Side-chain replacements in a minibinder against amino-acid N-acetyltransferase

The target was amino-acid N-acetyltransferase: MLTAAKLPVSDLPTSLTNFYVAVDAGKVTGVIGLEIYGNYGLLRSLAVSPQYRKQGIANILLNEVECLAKSKKLKAIYLLTETASEYFKRKGYVSLSRGEVADEIKGSSEFSHVCPVSAMVMKKELN

The starting binder was: HNPWAPRPGYRTLYLYRLEEDSVRRFRLLVDENGRVVAREEQPPSFFPYSDEEMEDLVRFLLQGGEDAELLVN

Co-folded model of the target and the binder:
């Protein structure tokens, strides 16, 4: 068995509100979540099954979350990534220091739980 | 005319949106280039997974199920 999308148990979301799951032919292909803190979103748990890589699943899921964020009038989306910074740069996300993160996000328990030292913080403005 | 009828290069992707007390369900028509060209909310009877099964699958996937590649923590 291979483990590619592994979060520590303490970092698992307690609520799955605003999570999206994509299913193709009865198989789960990917997941993404959005947590809302004030006027900002924290993108969570974007993961795609290896069998469905390069089939646009991540793009589809990201677009759904960004549309949700816009519909909720959020000013920006933040995310933490250890492996996919170049992918998100192509999607309009910009790296930033942790001190530049909005207080609503910085103070959230979810941000502090999922903030490994090696993770890059990225932000996309939604205006 | 049924844009959802099977045809070469197109596929249907099912999308579940988890909410506080319910799950909303959509089907997406995806073209040969991976672009969504149609999107339609559907009743639960069109989908194989119940609300509870979907929550279990999400937790399973996030804990390394299906060897999913993690792009965002």
């Amino acid at each position: 068995m291979l483990t590619a999308a592994k979060l520590p148990v303490s970092d698992l979301p307690t609520s799955l509100t605003n999570f999206y799951v994509a299913v193709d032919a009865g198989k789960v292909t990917g997941v993404i979540g959005l947590e809302i803190y004030g006027n900002y979103g924290l993108l969570r748990s974007l993961a795609v099954s290896p069998q469905y890589r390069k089939q646009g699943i991540a793009n589809i899921l990201l677009n759904e979350v960004e549309c949700l964020a816009k519909s909720k009038k959020l000013k920006a989306i933040y995310l933490l990534t250890e492996t996919a910074s170049e992918y998100f740069k192509r999607k309009g996300y910009v790296s930033l220091s942790r001190g530049e993160v909005a207080d609503e996000i910085k103070g959230s328990s979810e941000f502090s739980h999922v903030c490994p030292v090696s993770a890059m913080v990225m932000k996309k403005e939604l205006n | 005319h049924n844009p959802w009828a099977p045809r070469p290069g197109y596929r249907t992707l099912y999308l579940y949106r988890l909410e506080e007390d319910s799950v909303r369900r959509f089907r997406l028509l995806v073209d040969e280039n991976g672009r969504v060209v149609a999107r339609e909310e559907q009743p639960p009877s069109f989908f194989p997974y119940s609300d509870e099964e979907m929550e279990d699958l999400v937790r399973f996937l996030l804990q390394g199920g299906e060897d999913a590649e993690l792009l965002v923590n």

All structures and binding changes here are computed predictions, not observations.

Step 1 set L13K/R17N/L71R against the starting design, and the predicted advantage went to that incumbent. Binder L13 had rested against target A22, D24, I57 and I60, whereas lysine made only polar links, to target D24 and Q55. Arginine at 71 gave up target L46, A84 and Y87, and asparagine at 17 lost target L68. Shedding so much nonpolar contact probably hurt, though no single replacement could be blamed.

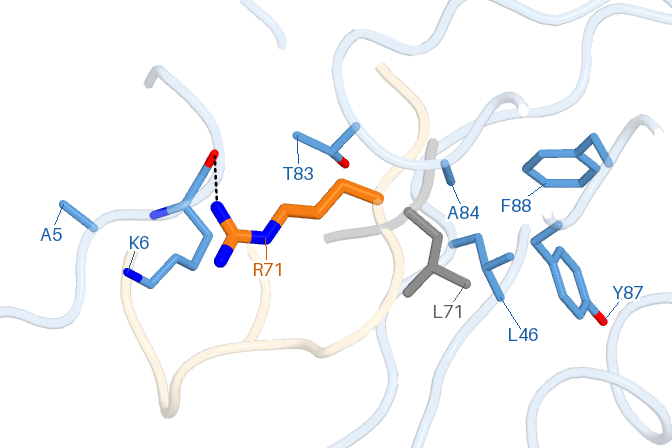
L71R near target L46, A84 and Y87, with the old side chain gray, the new one orange and target residues blue. Throughout, dashed lines are the polar contacts of just the one model drawn; the text counts only contacts that most of the models share.

As I read the prediction, R17L/L18S in step 2 was a non-event for binding. Leucine at 17 kept arginine's contacts with target Y20 and L68. Serine at 18 still touched target L16 and preserved the backbone hydrogen bonds to target N18 and F19, which may matter more here than the side chain does.

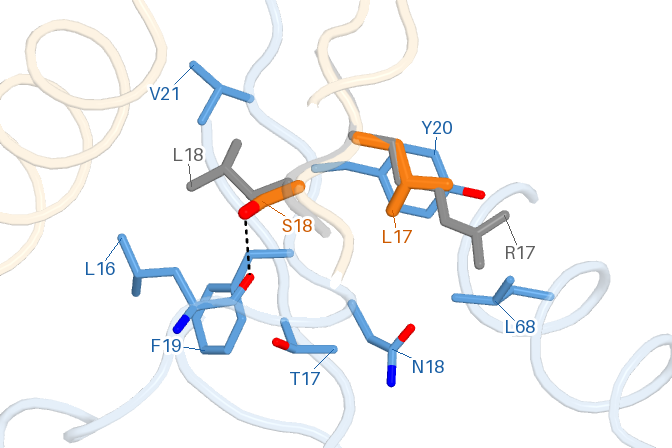
R17L and L18S beside target L16, N18, F19, Y20 and L68.

Step 3, Y49E/V72F, went down as probably a neutral change. Glutamate at 49 lost tyrosine's hydrogen bond to the backbone of target G26. Phenylalanine at 72 lost target L79 and a backbone bond to target S45 but stayed against target L43, R44, L46 and F88, suggesting that this hydrophobic site could hold a ring without rewarding it.

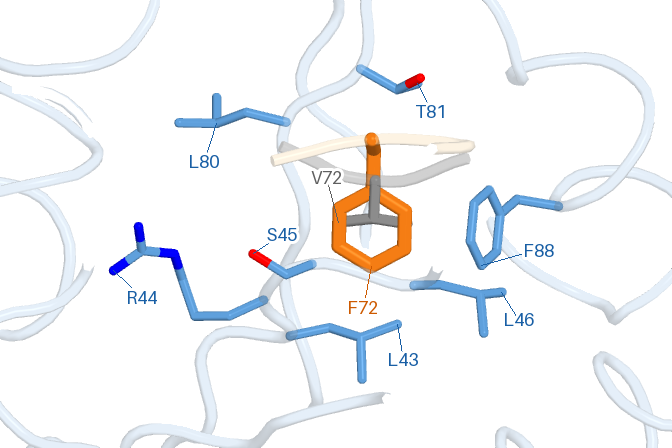
V72F among target L43, R44, L46 and F88.

Adding Y16L/N73L in step 4 was expected to make binding no different. Leucine at 16 did what tyrosine had done, bonding through its backbone to target V21 and touching target V23. Leucine at 73 traded a hydrogen bond to target E82 for packing against target L7, L80, E82 and P116, perhaps an even exchange.

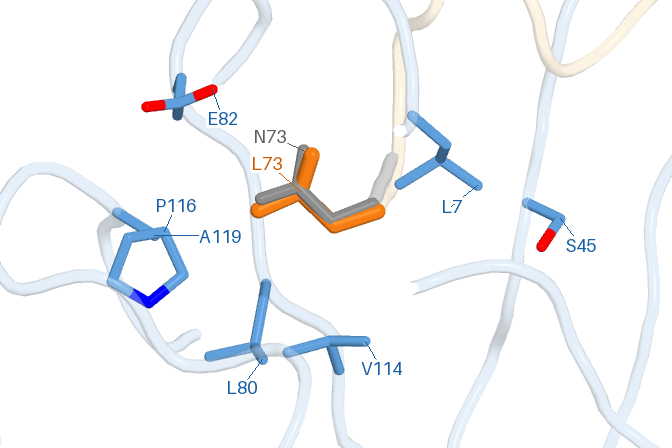
N73L near target L7, L80, E82 and P116.

With R59T/V72I in step 5, the modelled affinity stayed where it was. The short threonine at 59 let go of target L16 and only grazed target L12. Isoleucine at 72, branched and nonpolar like valine, kept much the same neighbors, including target L43, L46, L79 and F88.

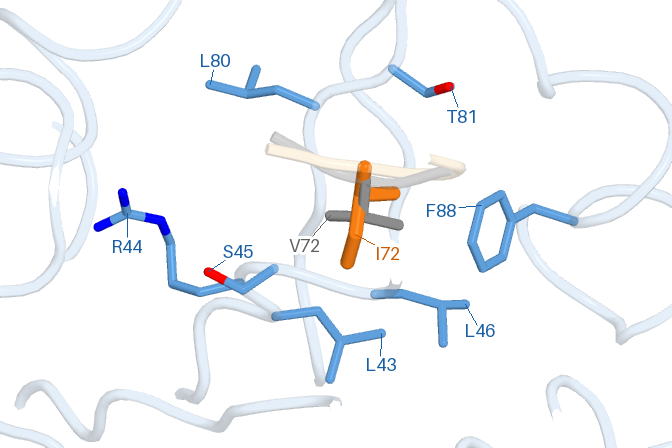
V72I among target L43, S45, L46 and F88.

What E20H/G64V did to predicted binding in step 6 was leave it as it was. Binder position 20 only brushed target T17 with either side chain. Valine at 64 lost glycine's backbone hydrogen bond to target A5, and the binder shifted on the target, so that bond looked dispensable.

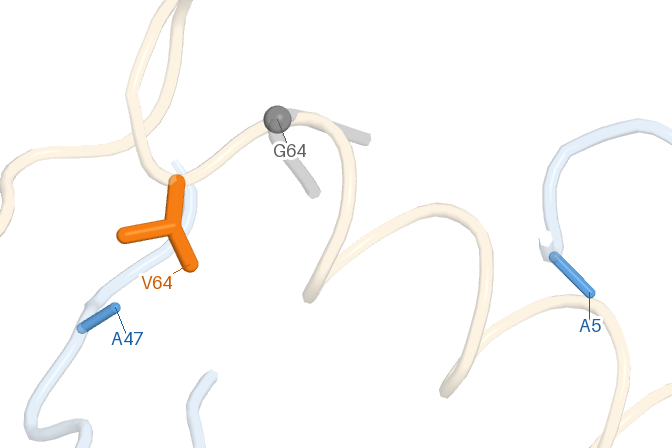
G64V with target A5 and A47.

Step 7 matched E20Q/R39V against the incumbent, still the starting design, for a predicted tie. Glutamine at 20 remained at the fringe of target T17. Valine at 39 removed a salt bridge to target E64. Such pairs often contribute little when water can solvate both charges, which may have applied here.

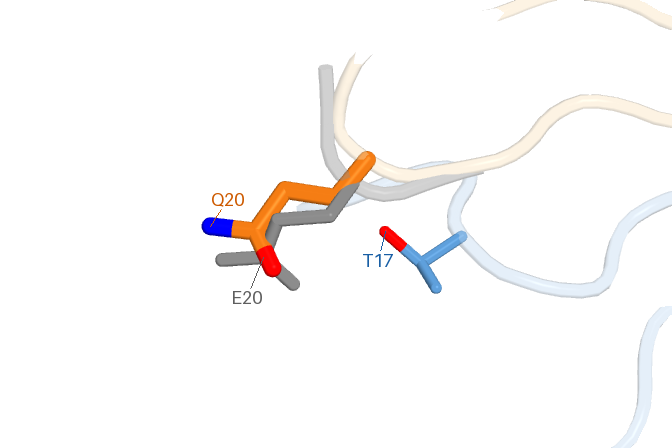
E20Q beside target T17.

The way I saw it, L61F/L71A/N73L in step 8 was a predicted gain for binding, and it became the incumbent. Phenylalanine at 61 kept leucine's contacts with target V28, G30 and V31 and extended to target T29, A47, V48 and S49. Alanine at 71 held its backbone bonds but no longer reached target A84 or Y87, while leucine at 73 lay against target L80, E82 and P116. The ring's broader coverage was a plausible cause, although the replacements were not tested separately.

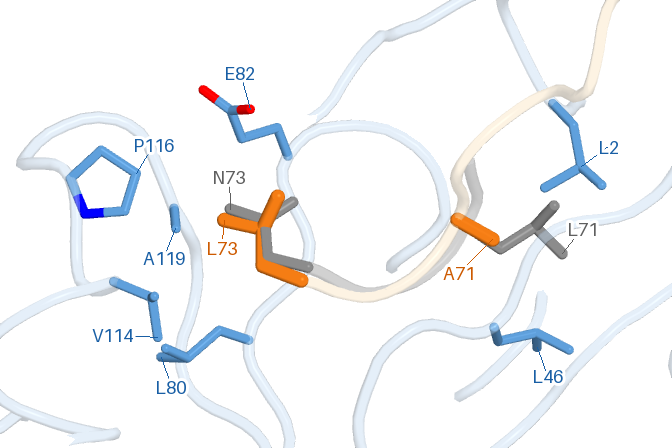
L71A and N73L with target L46, L80, E82 and P116.

The note on step 9, Q63I/E69D/L73I, was that binding probably did not change. Isoleucine at 63 still met target L12. Aspartate at 69 lost glutamate's packing with target L2, A4 and P50 but kept the salt bridge to target R53. Isoleucine at 73 exchanged side-chain contact with target L80 for target V114, leaving the chemistry similar.

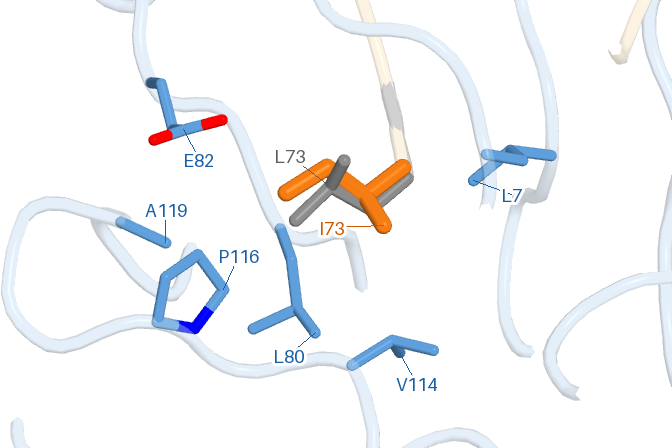
L73I near target L80, E82, V114 and P116.

Adding M54L/A71L in step 10 was predicted to make binding tighter, and both were carried forward. The restored leucine at 71 reached target A84 again while keeping target L46, whereas leucine at 54 made less contact with target V21 than methionine had. Refilling the nonpolar space around 71 seemed a reasonable explanation, but a contribution from 54 could not be excluded.

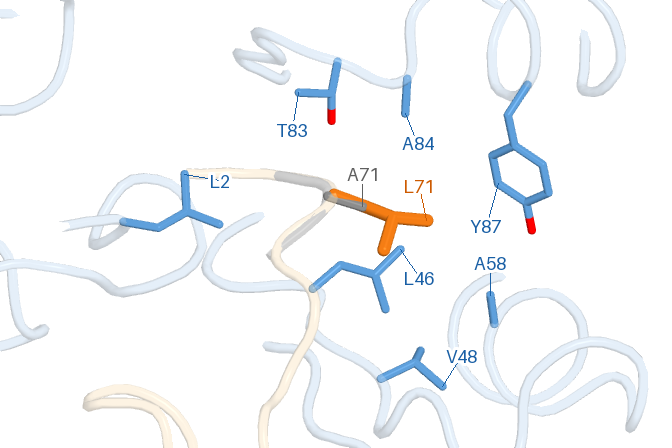
A71L among target L46, A84 and Y87.

With L15F/F61M in step 11, the computed affinity fell. Phenylalanine at 15 added contact with target Y20, but methionine at 61 lost target T29, A47 and S49. A flexible chain may have covered that patch less well than a flat ring. Binder R11 also lost polar links to target D24 and Q55, so the cost may have been shared.

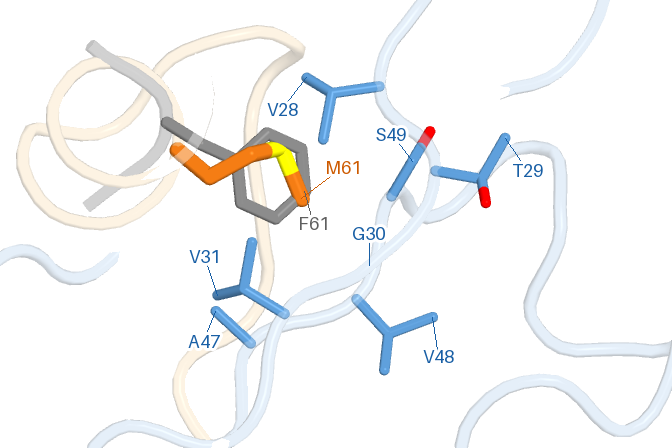
F61M against target V28, T29, V31, A47 and S49.

The effect of G64E/L73Q in step 12 was to leave predicted binding as it stood. Glutamate at 64 found no lasting partner, where glycine had only skimmed target K6. Glutamine at 73 kept backbone bonds to target R44 and L80 and hydrogen-bonded to target E82, apparently making up for reduced packing.

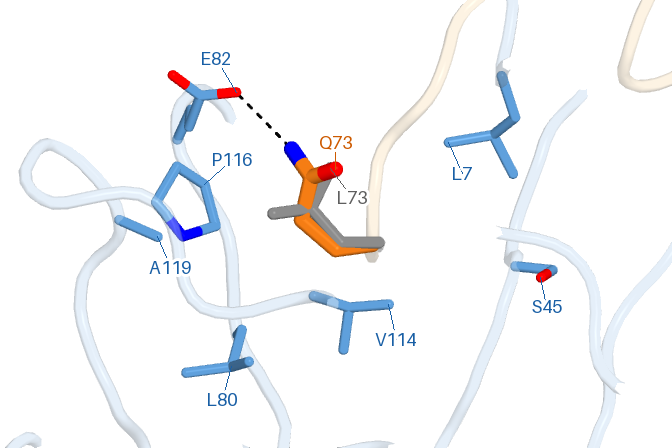
L73Q near target L80, E82 and P116.

In step 13, L13F/L70R versus the incumbent came out in the incumbent's favor for predicted binding. Phenylalanine at 13 retained target I57 and I60 but lost target A22 and D24, perhaps fitting less neatly than leucine. Arginine at 70 abandoned target A5 and L7 for a salt bridge with target D11, which apparently did not repay the combined losses.

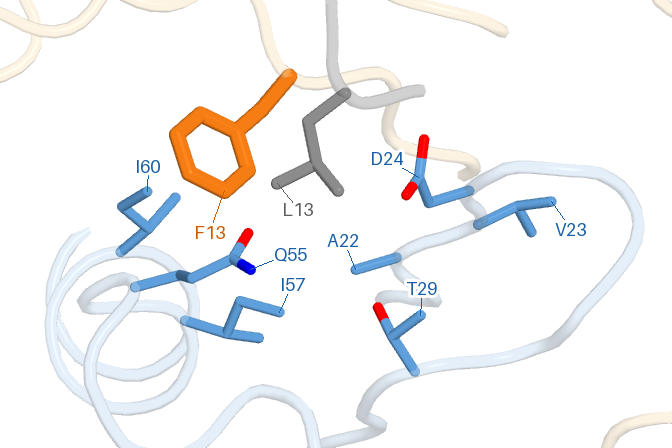
L13F near target A22, D24, I57 and I60.

I read L18I/F61K/L73Q in step 14 as a loss for modelled binding. Isoleucine at 18 kept leucine's contacts, and glutamine at 73, again bonded to target E82, had been tolerated in step 12. Suspicion therefore fell on lysine at 61, which retained only target A47 from the ring's broad footprint and brought a charge to a largely nonpolar patch.

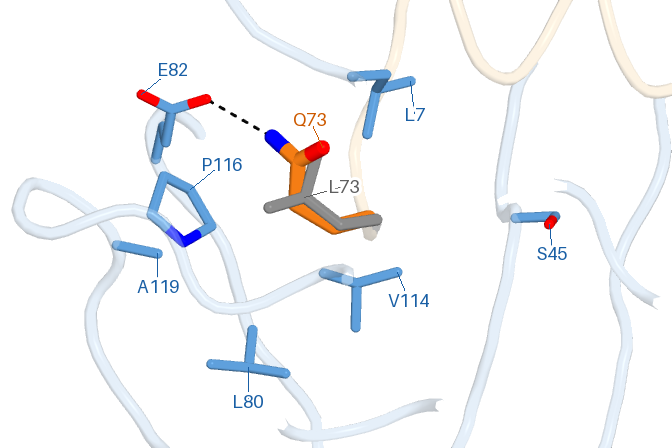
L73Q with target S45, L80 and E82.

Step 15, L70V/V72F, was marked as probably a worse binder. Neither new residue held steadily to the target: position 70 lost target A5 and L7, and position 72 lost its hydrophobic site and its backbone bonds to target S45 and L46. Binder L71 and L73 lost hydrogen bonds too. Since V72F had been tolerated in step 3, either L70V or the combination likely unseated this strand.

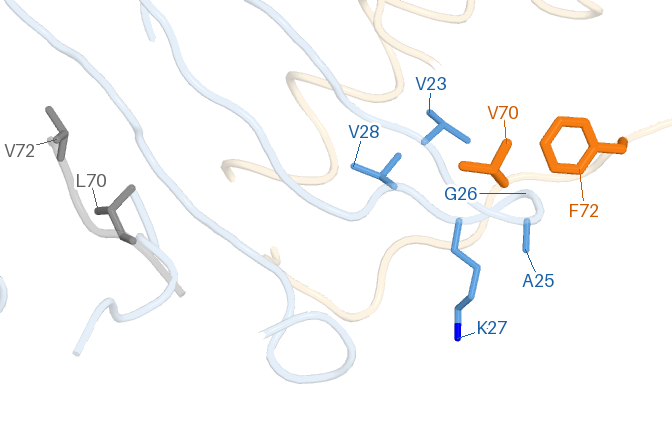
L70V and V72F, with the old binder laid onto the new pose, near target V23, G26, K27 and V28.

Introducing R11F/D51R in step 16 was expected to tighten binding, and this variant became the incumbent. Arginine at 11 had formed a salt bridge with target D24 and hydrogen bonds with target Q55; phenylalanine instead lay against both and reached the nonpolar target I57. Arginine at 51 came just within reach of target L16 and T17, where aspartate had made no stable contact. The ring offered the more visible explanation, but its effect was not isolated.

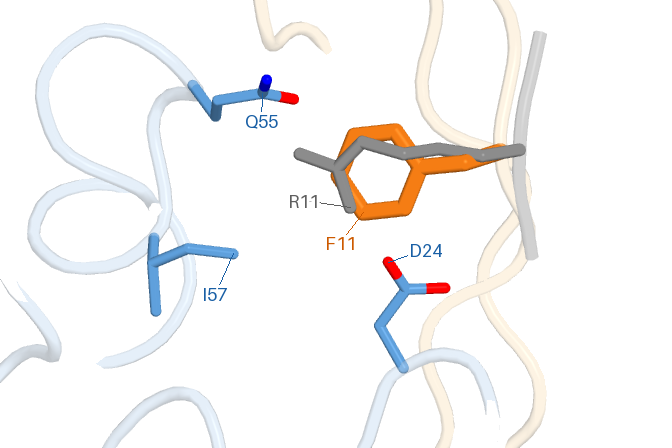
R11F against target D24, Q55 and I57.

With E20K/L62V in step 17, the predicted affinity held level. Lysine at 20 lost a hydrogen bond to target T17. Valine at 62 kept target S45 but gave up target L7, L12 and V31, including a backbone bond to that L7. The contacts did not explain why this cost so little.

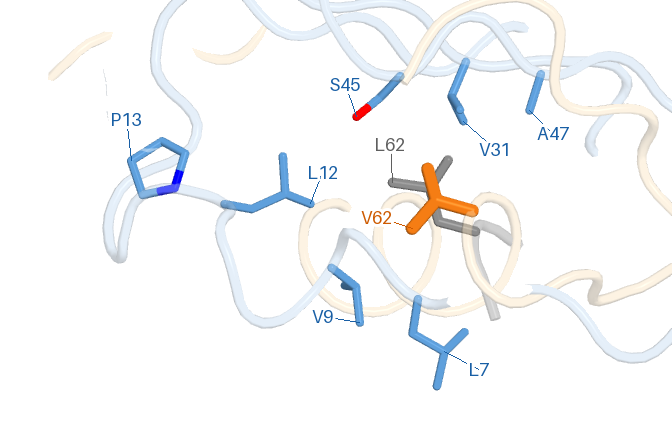
L62V near target L7, L12, V31 and S45.

What Y14R/L71M did in step 18 was leave computed binding about the same, so the incumbent stayed. Arginine at 14 preserved the backbone bond to target V23. Methionine at 71 kept target L46, A84 and Y87 and also reached target L2 and A58, seemingly an adequate nonpolar substitute for leucine.

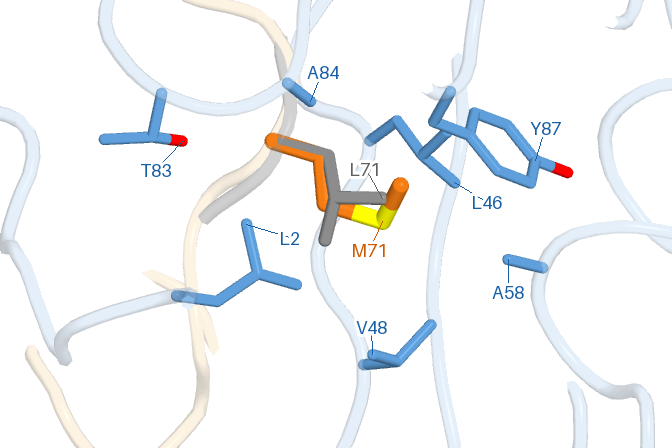
L71M among target L2, L46, A58, A84 and Y87.

The best design overall carried R11F/D51R/M54L/L61F/N73L and ranked far above the start in predicted binding: HNPWAPRPGYFTLYLYRLEEDSVRRFRLLVDENGRVVAREEQPPSFFPYSREELEDLVRFFLQGGEDAELLVL

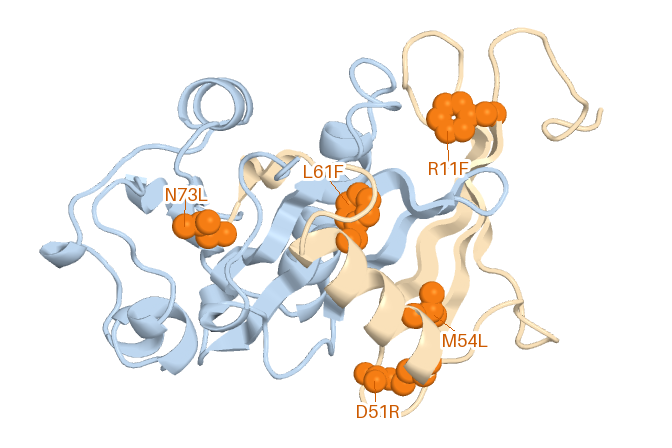
The whole final complex, with the target pale blue, the binder pale orange and side chains that differ from the start as orange spheres.

For this target, the predictions favored a binder held by backbone pairing along two strands, with nonpolar side chains around them. In the confidently modelled final interface, binder residues 14, 16 and 18 paired with the target strand from N18 to V23, while binder residues 69 and 71 to 73 bonded to target R44, S45, L46, V48 and L80. The favored side chains, inferred from replacements made in groups, were phenylalanine at 61 between target V28 and V48, phenylalanine at 11 and leucine at 13 beside target I57, leucine at 70, leucine or methionine at 71, and valine or isoleucine at 72. Binder positions 20, 64 and 73 accepted varied chemistry.

The predictions argued against charged residues at binder positions 13, 61, 70 and 71, even when a new salt bridge formed. They also disfavored variants with a ring at 13, methionine in place of the ring at 61, or valine at 70 together with phenylalanine at 72.